# A nanobody against a plant ribosomal protein/NADH dehydrogenase domain-containing protein

The binder covered a strand, the loops near it and one face of a helix, a surface of hydrophobic side chains bordered by charged ones. The target was a ribosomal protein/NADH dehydrogenase domain-containing protein from flowering plants (Mesangiospermae), possibly just one domain of it. All structures and binding outcomes here were computed, and none came from an assay.

Target sequence: MFLLQLLNLLRFLYIQRPERVRVEMAWRGNLSRNLKELRVLFCQTSPASAQTREFVQKNYKDLKTLNPRFPILIRECSGVEPQLWARYDMGMEKSVYLEGLTEPQITKMLEELVKGGVAAKA

Starting nanobody: QVQLVETGGGLVQAGGSLRLSCAASGNFYLLNRMGWFRQAPGKQRELVAAIRSSSKKNYADSVKGRFTISRDNTKGSVYLQMNSLKPEDTAVYYCAASRFIDSYGGFDYWGRGTQVTVSS

The predicted pose of the binder on its target:
């Protein structure tokens, strides 16, 4: 195994981060490569959107920092059901309703949307 | 990757009831949408009922008030309670599921179907 696991390269800026955390965050850097656009829809106040609001609060800054030119559209609309939308090449889109999911489950759904943009090209 | 198996079909008199069950196996993590379709001979397949992981439901107009969809997220199962059955409900009933809604509005996984026959 190569020395990447040892965090001996200070350019990571995350020396205290465990290797597992770095691996789990790797897909977050691939939004701009794998997707054309991400949209998150939710209601600013409803309980149905509470976990989606938490998802945005926890993740937006990191996703934007890792993908600075990638469109991440946050749409707060009264009465809207919480949703994720991913746009891919060739006009393909995928979406999912988020009501009833926890914040970690929403994060997992995003990971699957991002990874799904690569699998078909093998 | 995900397999869906329907049970509970059969022959029933008009006015009777049946309960269809569908069990998912394999990698059924977060099947966001599950539902039932039916196809009668010579007709196109139509949505009967769908249910999201949130338990939000929708029904075809022809079955509202007679059919009830439900799901058990821990088992990866979906059910269709069919009451007040009519001869026009005769069809093959298919279980369907998806993790995401794609541009085509389709479902990703399909069962083989179970026959429901309602005699007059």
């Amino acid at each position: 195994m190569f020395l990447l696991q040892l965090l001996n390269l200070l350019r990571f800026l995350y020396i205290q981060r465990p290797e597992r955390v770095r691996v789990e965050m790797a897909w977050r850097g691939n939004l701009s490569r794998n997707l054309k656009e991400l949209r998150v829809l939710f209601c600013q106040t409803s309980p149905a959107s509470a976990q989606t609001r938490e998802f945005v609060q926890k993740n937006y800054k990191d996703l934007k920092t890792l993908n600075p030119r990638f469109p991440i559209l946050i749409r707060e609309c009264s009465g809207v059901e919480p949703q994720l939308w991913a746009r891919y090449d060739m006009g393909m889109e995928k979406s999912v309703y988020l009501e009833g999911l926890t914040e970690p489950q929403i994060t997992k759904m995003l990971e699957e949307l991002v990874k799904g943009g690569v699998a078909a090209k093998a | 990757q995900v397999q869906l198996v329907e049970t509970g079909g059969g022959l029933v008199q008009a006015g009777g009831s049946l309960r269809l069950s569908c069990a998912a196996s394999g990698n059924f993590y977060l099947l966001n949408r599950m539902g039932w379709f039916r196809q009668a001979p010579g007709k196109q397949r139509e949505l009967v009922a769908a249910i999201r992981s949130s338990s939000k439901k929708n029904y075809a107009d022809s079955v509202k008030g007679r059919f009830t969809i439900s799901r058990d997220n821990t088992k990866g199962s979906v059910y269709l309670q069919m009451n007040s059955l009519k001869p026009e409900d005769t069809a093959v009933y298919y279980c369907a599921a998806s993790r995401f809604i794609d541009s085509y509005g389709g479902f990703d996984y399909w069962g083989r179907g179970t026959q429901v026959t309602v005699s007059s």

Numbering runs sequentially along each chain, without an antibody scheme. Every change was made in the binder, and each mutant was compared with the parent sequence, the best design up to that point.

## 1. Position 104

The first mutant had phenylalanine in place of Tyr104, a CDR3 residue resting on the target's Met92. The predicted binding verdict was steady, and the parent sequence stayed. Phenylalanine kept that contact, suggesting that the hydroxyl added little.

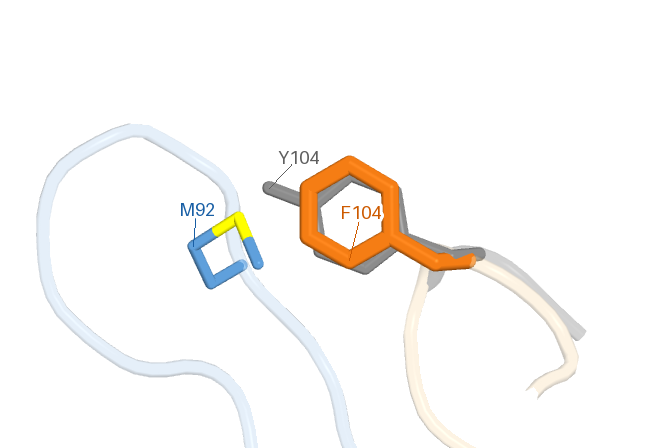
Phenylalanine in place of Tyr104 near the target's Met92, with the old side chain gray, the new one orange and target residues blue. These views use one predicted model apiece and draw its polar contacts as dashes; the text counts only contacts that most of the models share.

## 2. Positions 52, 56 and 100

Tyrosine went in place of Arg52, asparagine in place of Lys56 and methionine in place of Phe100. Both CDR2 residues had formed salt bridges with the target's Glu81, while Phe100, in CDR3, lay against its Lys94, Val96, Met109, Glu112 and Leu113. The predicted effect on binding was negative. Both salt bridges disappeared, and methionine missed Lys94. New hydrogen bonds to the target's Glu81 and Tyr97 apparently could not compensate.

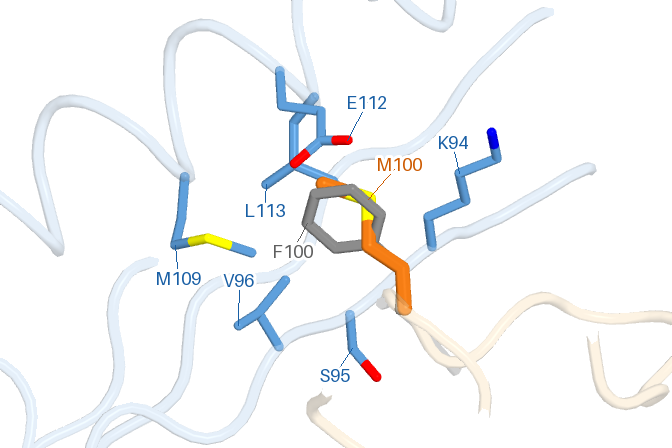
Methionine in place of Phe100, with the target's Lys94, Val96, Met109, Glu112 and Leu113.

## 3. Positions 101 and 102

This mutant had proline in place of Ile101 and threonine in place of Asp102, both in CDR3. Ile101 had paired backbones with the target's Ser95 and touched its Tyr97; Asp102 only grazed its Glu93 and Lys94. On this prediction, binding would be far weaker. Threonine met Lys94 and proline still bonded to Ser95, but the backbone pairing and Tyr97 contact went, as did the binder's Ser103 bonds to Glu93. Proline lacks an amide hydrogen, which may have disrupted pairing along the strand.

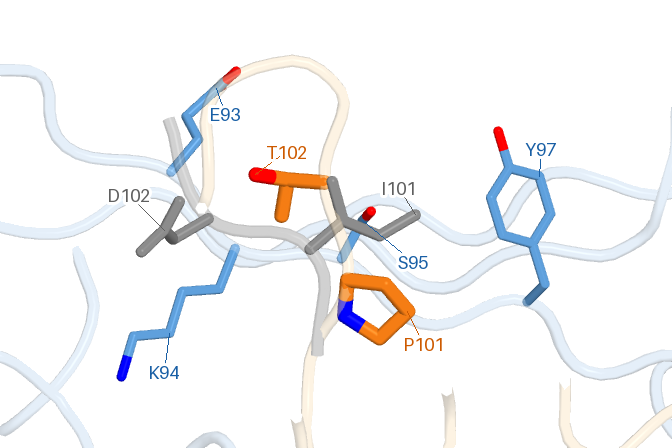
Proline in place of Ile101 and threonine in place of Asp102, with the target's Glu93, Lys94, Ser95 and Tyr97.

## 4. Positions 54 and 56

Tyrosine went in place of Ser54, which touched the target's Glu99, and histidine in place of Lys56, a partner of its Glu81. The computed verdict on binding was steady, so neither was kept. Tyrosine reached the target's Glu99 and Gly100, while histidine made no lasting contact. The Lys56 salt bridge therefore looked dispensable, unless tyrosine offset its loss.

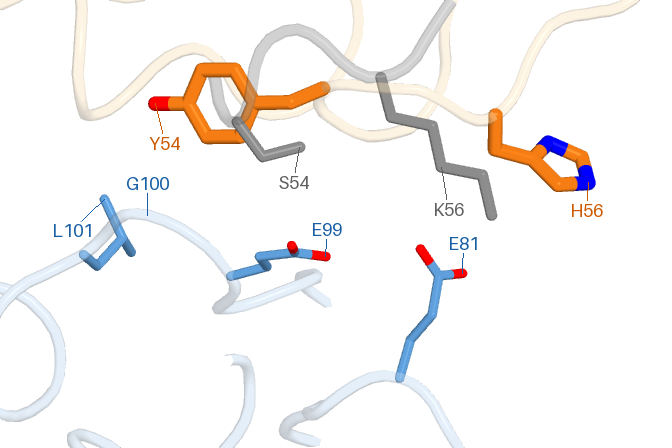
Tyrosine in place of Ser54 and histidine in place of Lys56, with the target's Glu81, Glu99 and Gly100.

## 5. Position 100

The only change was histidine in place of Phe100, which bridged the target's strand and helix. Its modelled effect on binding was negative. Histidine retained the target's Lys94, Val96 and Leu113 but lost Met109 and Glu112. A polar ring probably suited this largely hydrophobic patch less well.

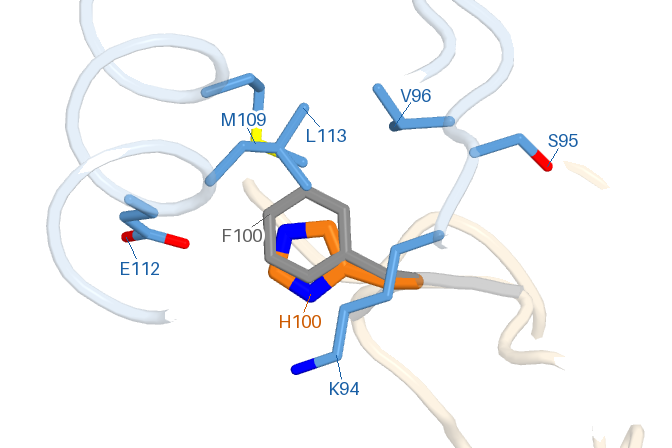
Histidine in place of Phe100, with the target's Lys94, Val96, Met109, Glu112 and Leu113.

## 6. Positions 52 and 102

Asparagine went in place of Arg52, which engaged the target's Glu81 and Tyr97, and glutamate in place of Asp102, which brushed its Glu93 and Lys94. The pair was predicted to make binding much weaker. Asparagine kept Tyr97 and glutamate met Lys94, but the Arg52 salt bridge was gone. That loss was a plausible cause, though position 102 may also have mattered.

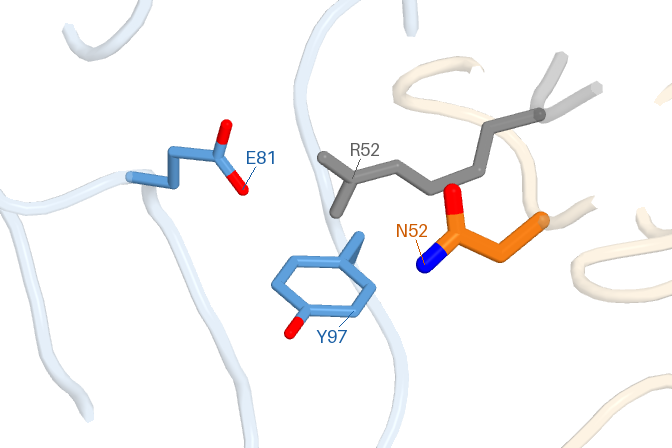
Asparagine in place of Arg52, with the target's Glu81 and Tyr97.

## 7. Position 54

This mutant had glycine in place of Ser54, the CDR2 residue against the target's Glu99. The predicted verdict was improved binding, and it became the parent sequence. Glycine scarcely reached Glu99, but the binder's Ser53 now met the target's Tyr97, while the Lys56 salt bridge lapsed. Glycine's backbone freedom may have let the loop settle more comfortably.

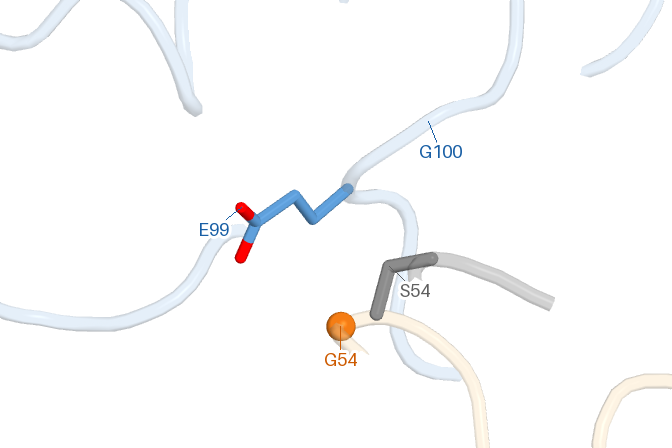
Glycine in place of Ser54, with the target's Glu99 and Gly100.

## 8. Positions 52, 99 and 104

Histidine went in place of Arg52, lysine in place of Arg99 and phenylalanine in place of Tyr104. The arginines had paired with the target's Glu81 and Glu112 respectively, and the tyrosine had touched its Met92. The computed effect on binding was negative. Lysine and phenylalanine preserved their contacts, whereas histidine held Tyr97 without the Glu81 salt bridge, making position 52 the likeliest cause.

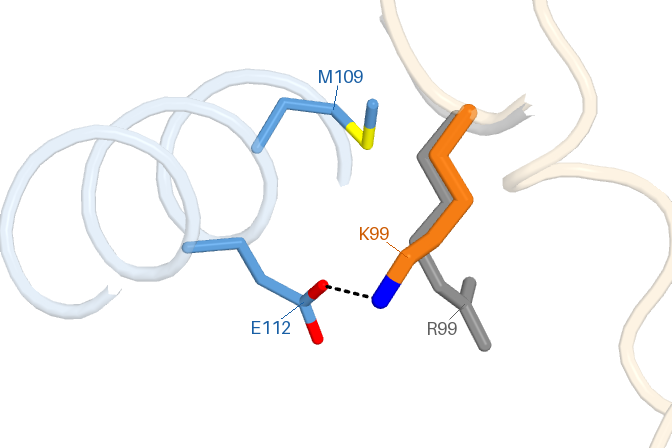
Lysine in place of Arg99, with the target's Met109 and Glu112.

## 9. Position 30

The change was phenylalanine in place of Leu30, a CDR1 residue on the target's Met109. On this prediction, binding would be about the same, and leucine stayed. The ring additionally reached the target's Leu101, with no evident benefit.

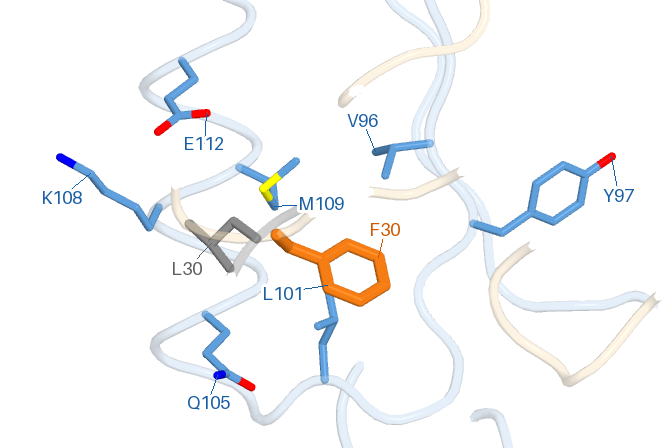
Phenylalanine in place of Leu30, with target residues including Leu101 and Met109.

## 10. Positions 29 and 53

Phenylalanine went in place of Tyr29, a CDR1 residue that by now only skimmed the target's Gln105, and isoleucine in place of Ser53, which touched its Tyr97. Predicted binding improved, and both changes entered the parent sequence. Phenylalanine nestled against the target's Leu101, Gln105 and Lys108, and isoleucine spanned its Tyr97 and Glu99. Added nonpolar packing probably helped, although neither change was tried alone.

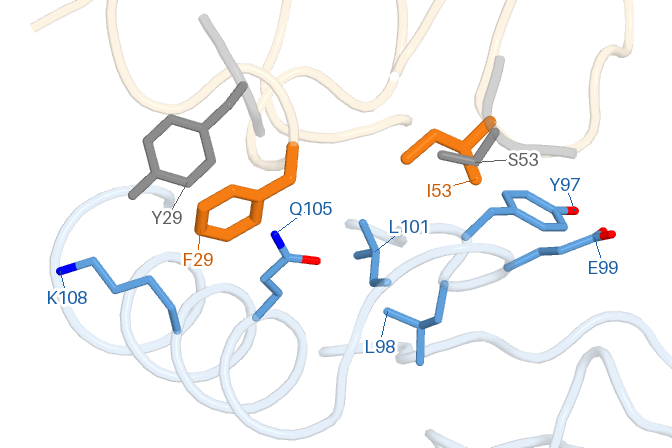
Isoleucine in place of Ser53 and phenylalanine in place of Tyr29, with the target's Tyr97, Glu99, Leu101, Gln105 and Lys108.

## 11. Positions 29, 32 and 102

This mutant had isoleucine in place of both Phe29 and Asn32, and glutamine in place of Asp102. Phe29 had lain against the target's helix, Asn32 had touched its Val96 and hydrogen-bonded to its Tyr97 backbone, and Asp102 had made only glancing contact. The predicted effect on binding was strongly negative. No reliable bound arrangement emerged, so contacts could not explain the result. Isoleucine's side chain cannot supply asparagine's hydrogen bond, which may have contributed.

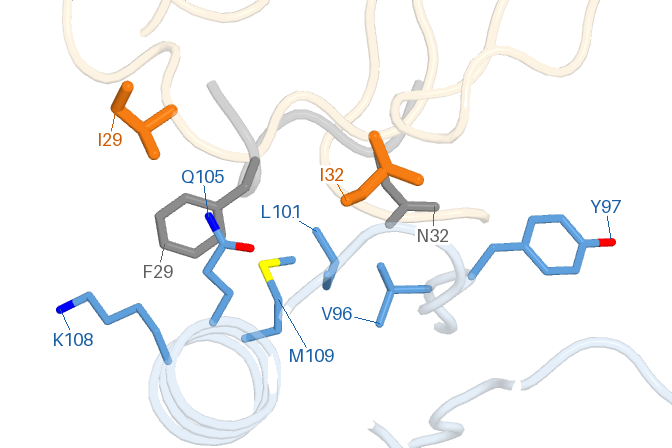
Isoleucine in place of Asn32 and Phe29, with the target's Val96, Tyr97, Leu101, Gln105 and Lys108.

## 12. Positions 29, 52 and 53

Aspartate went in place of Phe29, alanine in place of Arg52 and tyrosine in place of Ile53. The old residues had covered, in order, the target's Leu101 and helix, its Glu81 and Tyr97, and its Tyr97 and Glu99. Binding was expected to be far weaker. The binder shifted: aspartate hardly reached the target's Lys108, alanine had no stable partner, and tyrosine lay on its Gly100 and Leu101. Several anchors had probably failed together.

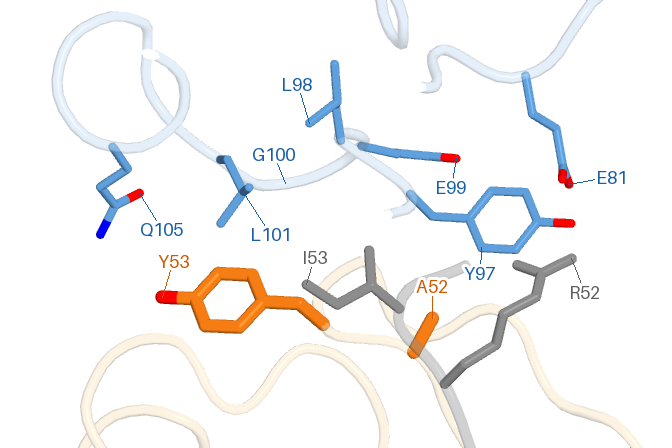
Tyrosine in place of Ile53 and alanine in place of Arg52, with the target's Glu81, Tyr97, Glu99, Gly100 and Leu101.

## 13. Positions 29 and 101

Proline went in place of Phe29, which sat on the target's Leu101, Gln105 and Lys108, and alanine in place of Ile101, which met its Ser95 and Tyr97. The modelled binding verdict was much worse. Alanine retained the backbone pairing and Tyr97 contact, while proline made no steady contact. Losing the ring seemed the likelier cause, though alanine's smaller surface may have added to it.

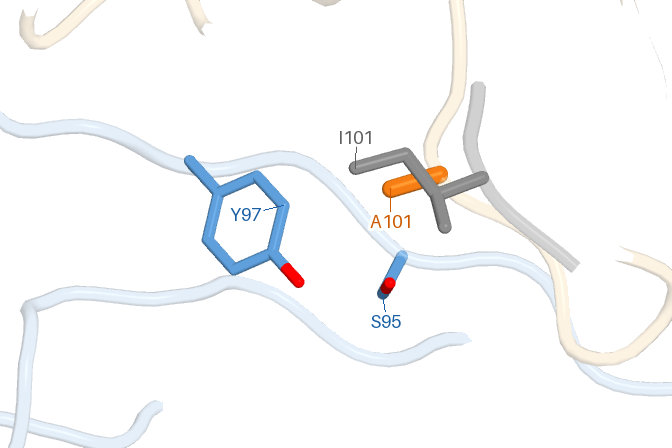
Alanine in place of Ile101, with the target's Ser95 and Tyr97.

## 14. Positions 58, 100 and 104

This mutant had aspartate in place of Asn58, leucine in place of Phe100 and serine in place of Tyr104. In the parent sequence only Phe100 of these held the target steadily, at Lys94, Val96, Glu112, Leu113 and Gly117. The predicted effect on binding was positive, and all three were carried forward. Leucine kept Lys94, Glu112 and Leu113, positions 58 and 104 remained unengaged, and the binder's Ile53 gained the target's Leu98. These contacts did not clearly explain the gain or single out one change.

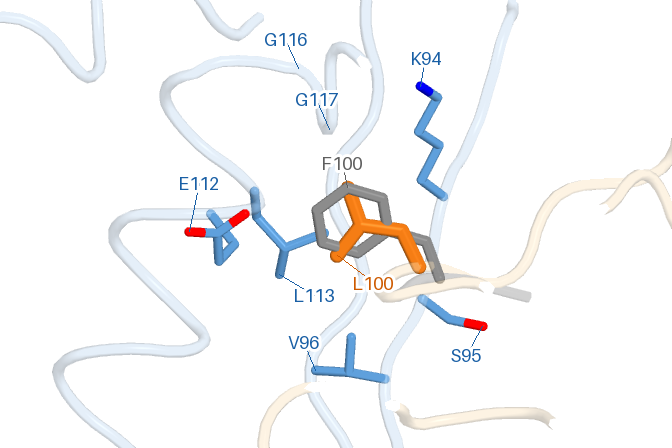
Leucine in place of Phe100, with the target's Lys94, Val96, Glu112, Leu113 and Gly117.

## 15. Position 109

The change was phenylalanine in place of Tyr109, a CDR3 residue with no lasting target contact. On this prediction, binding would be essentially no different, and tyrosine stayed. Phenylalanine was equally unengaged, which probably explained the indifference.

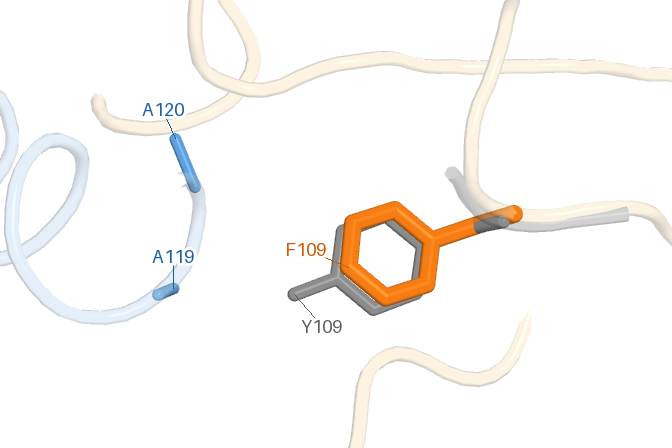
Phenylalanine in place of Tyr109, with the target's Ala119 and Ala120.

## 16. Position 53

Phenylalanine went in place of Ile53, which lay along the target's Tyr97, Leu98 and Glu99. The computed verdict was much worse binding. The ring moved to the target's Leu101, the binder's Phe29 lost Leu101 and Lys108, and the Arg99 salt bridge broke. Like tyrosine earlier, it seemed too bulky for isoleucine's spot and may have crowded Phe29.

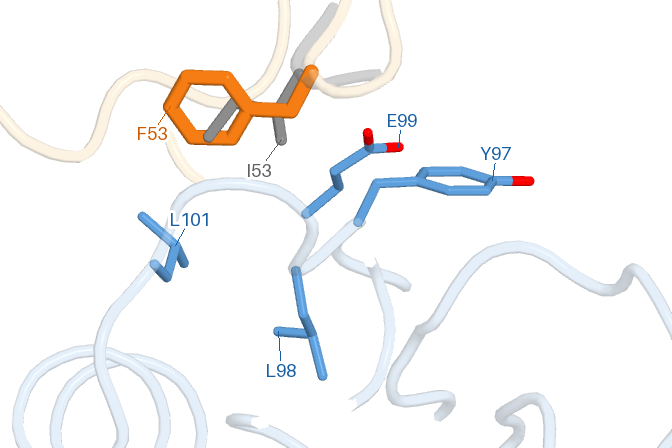
Phenylalanine in place of Ile53, with the target's Tyr97, Leu98, Glu99 and Leu101.

## 17. Positions 32, 100 and 108

Valine went in place of both Asn32 and Leu100, and leucine in place of Asp108. Asn32 had engaged the target's Val96 and Tyr97, Leu100 its Lys94, Glu112 and Leu113, and Asp108 nothing steadily. The expected effect on binding was sharply negative. The complex could not be modelled with confidence, leaving the cause open, though Asn32 had again given way to a nonpolar residue.

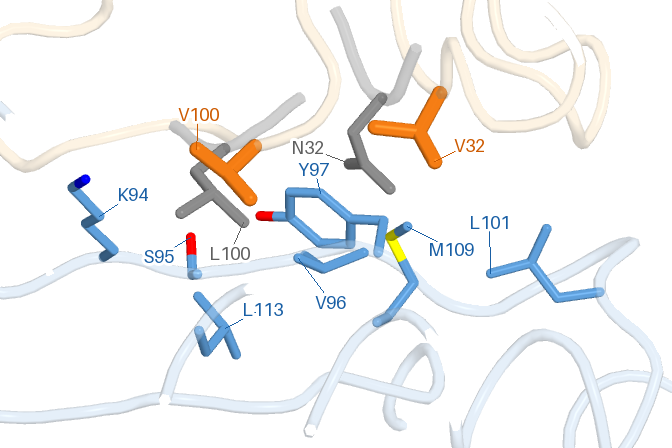
Valine in place of Leu100 and Asn32, with the target's Lys94, Val96, Tyr97 and Leu113.

## The resulting design

The best design was mutant 14, carrying Phe29, Ile53, Gly54, Asp58, Leu100 and Ser104. It was predicted to bind far better than the start, with a confidently modelled interface.

Final nanobody: QVQLVETGGGLVQAGGSLRLSCAASGNFFLLNRMGWFRQAPGKQRELVAAIRIGSKKDYADSVKGRFTISRDNTKGSVYLQMNSLKPEDTAVYYCAASRLIDSSGGFDYWGRGTQVTVSS

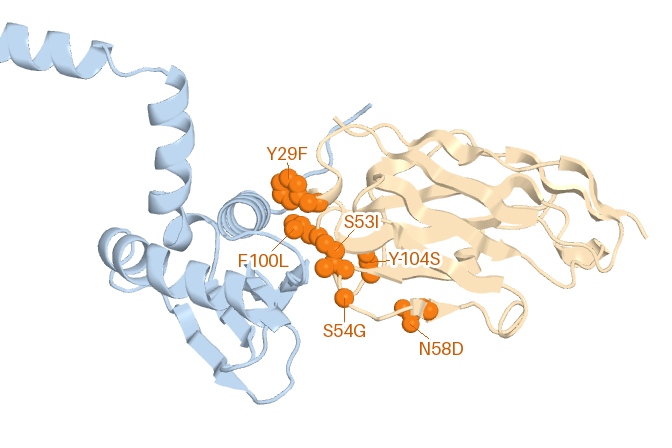
The whole final complex, with the target pale blue, the binder pale orange and side chains differing from the start as orange spheres.

## What the target favored

The predictions favored a binder that gripped the target's strand, with backbone pairing from Ile101 to Ser95 and a hydrogen bond from Asn32 to the Tyr97 backbone. Nonpolar side chains surrounded that grip: Phe29 against the target's Leu101 and helix, Ile53 along its Tyr97 to Glu99, and leucine or phenylalanine at 100 against its Leu113. Glycine suited position 54. Arg52 and Arg99 supplied positive charges for the target's Glu81 and Glu112.

The clearest things to avoid were an aromatic ring at binder position 53 and histidine at 100. Every mutant that replaced Phe29, Asn32, Arg52, Ile101 or Asp102 also fared worse in prediction. Those changes always came with others, so keeping these residues was the favored course, although their individual worth remained uncertain.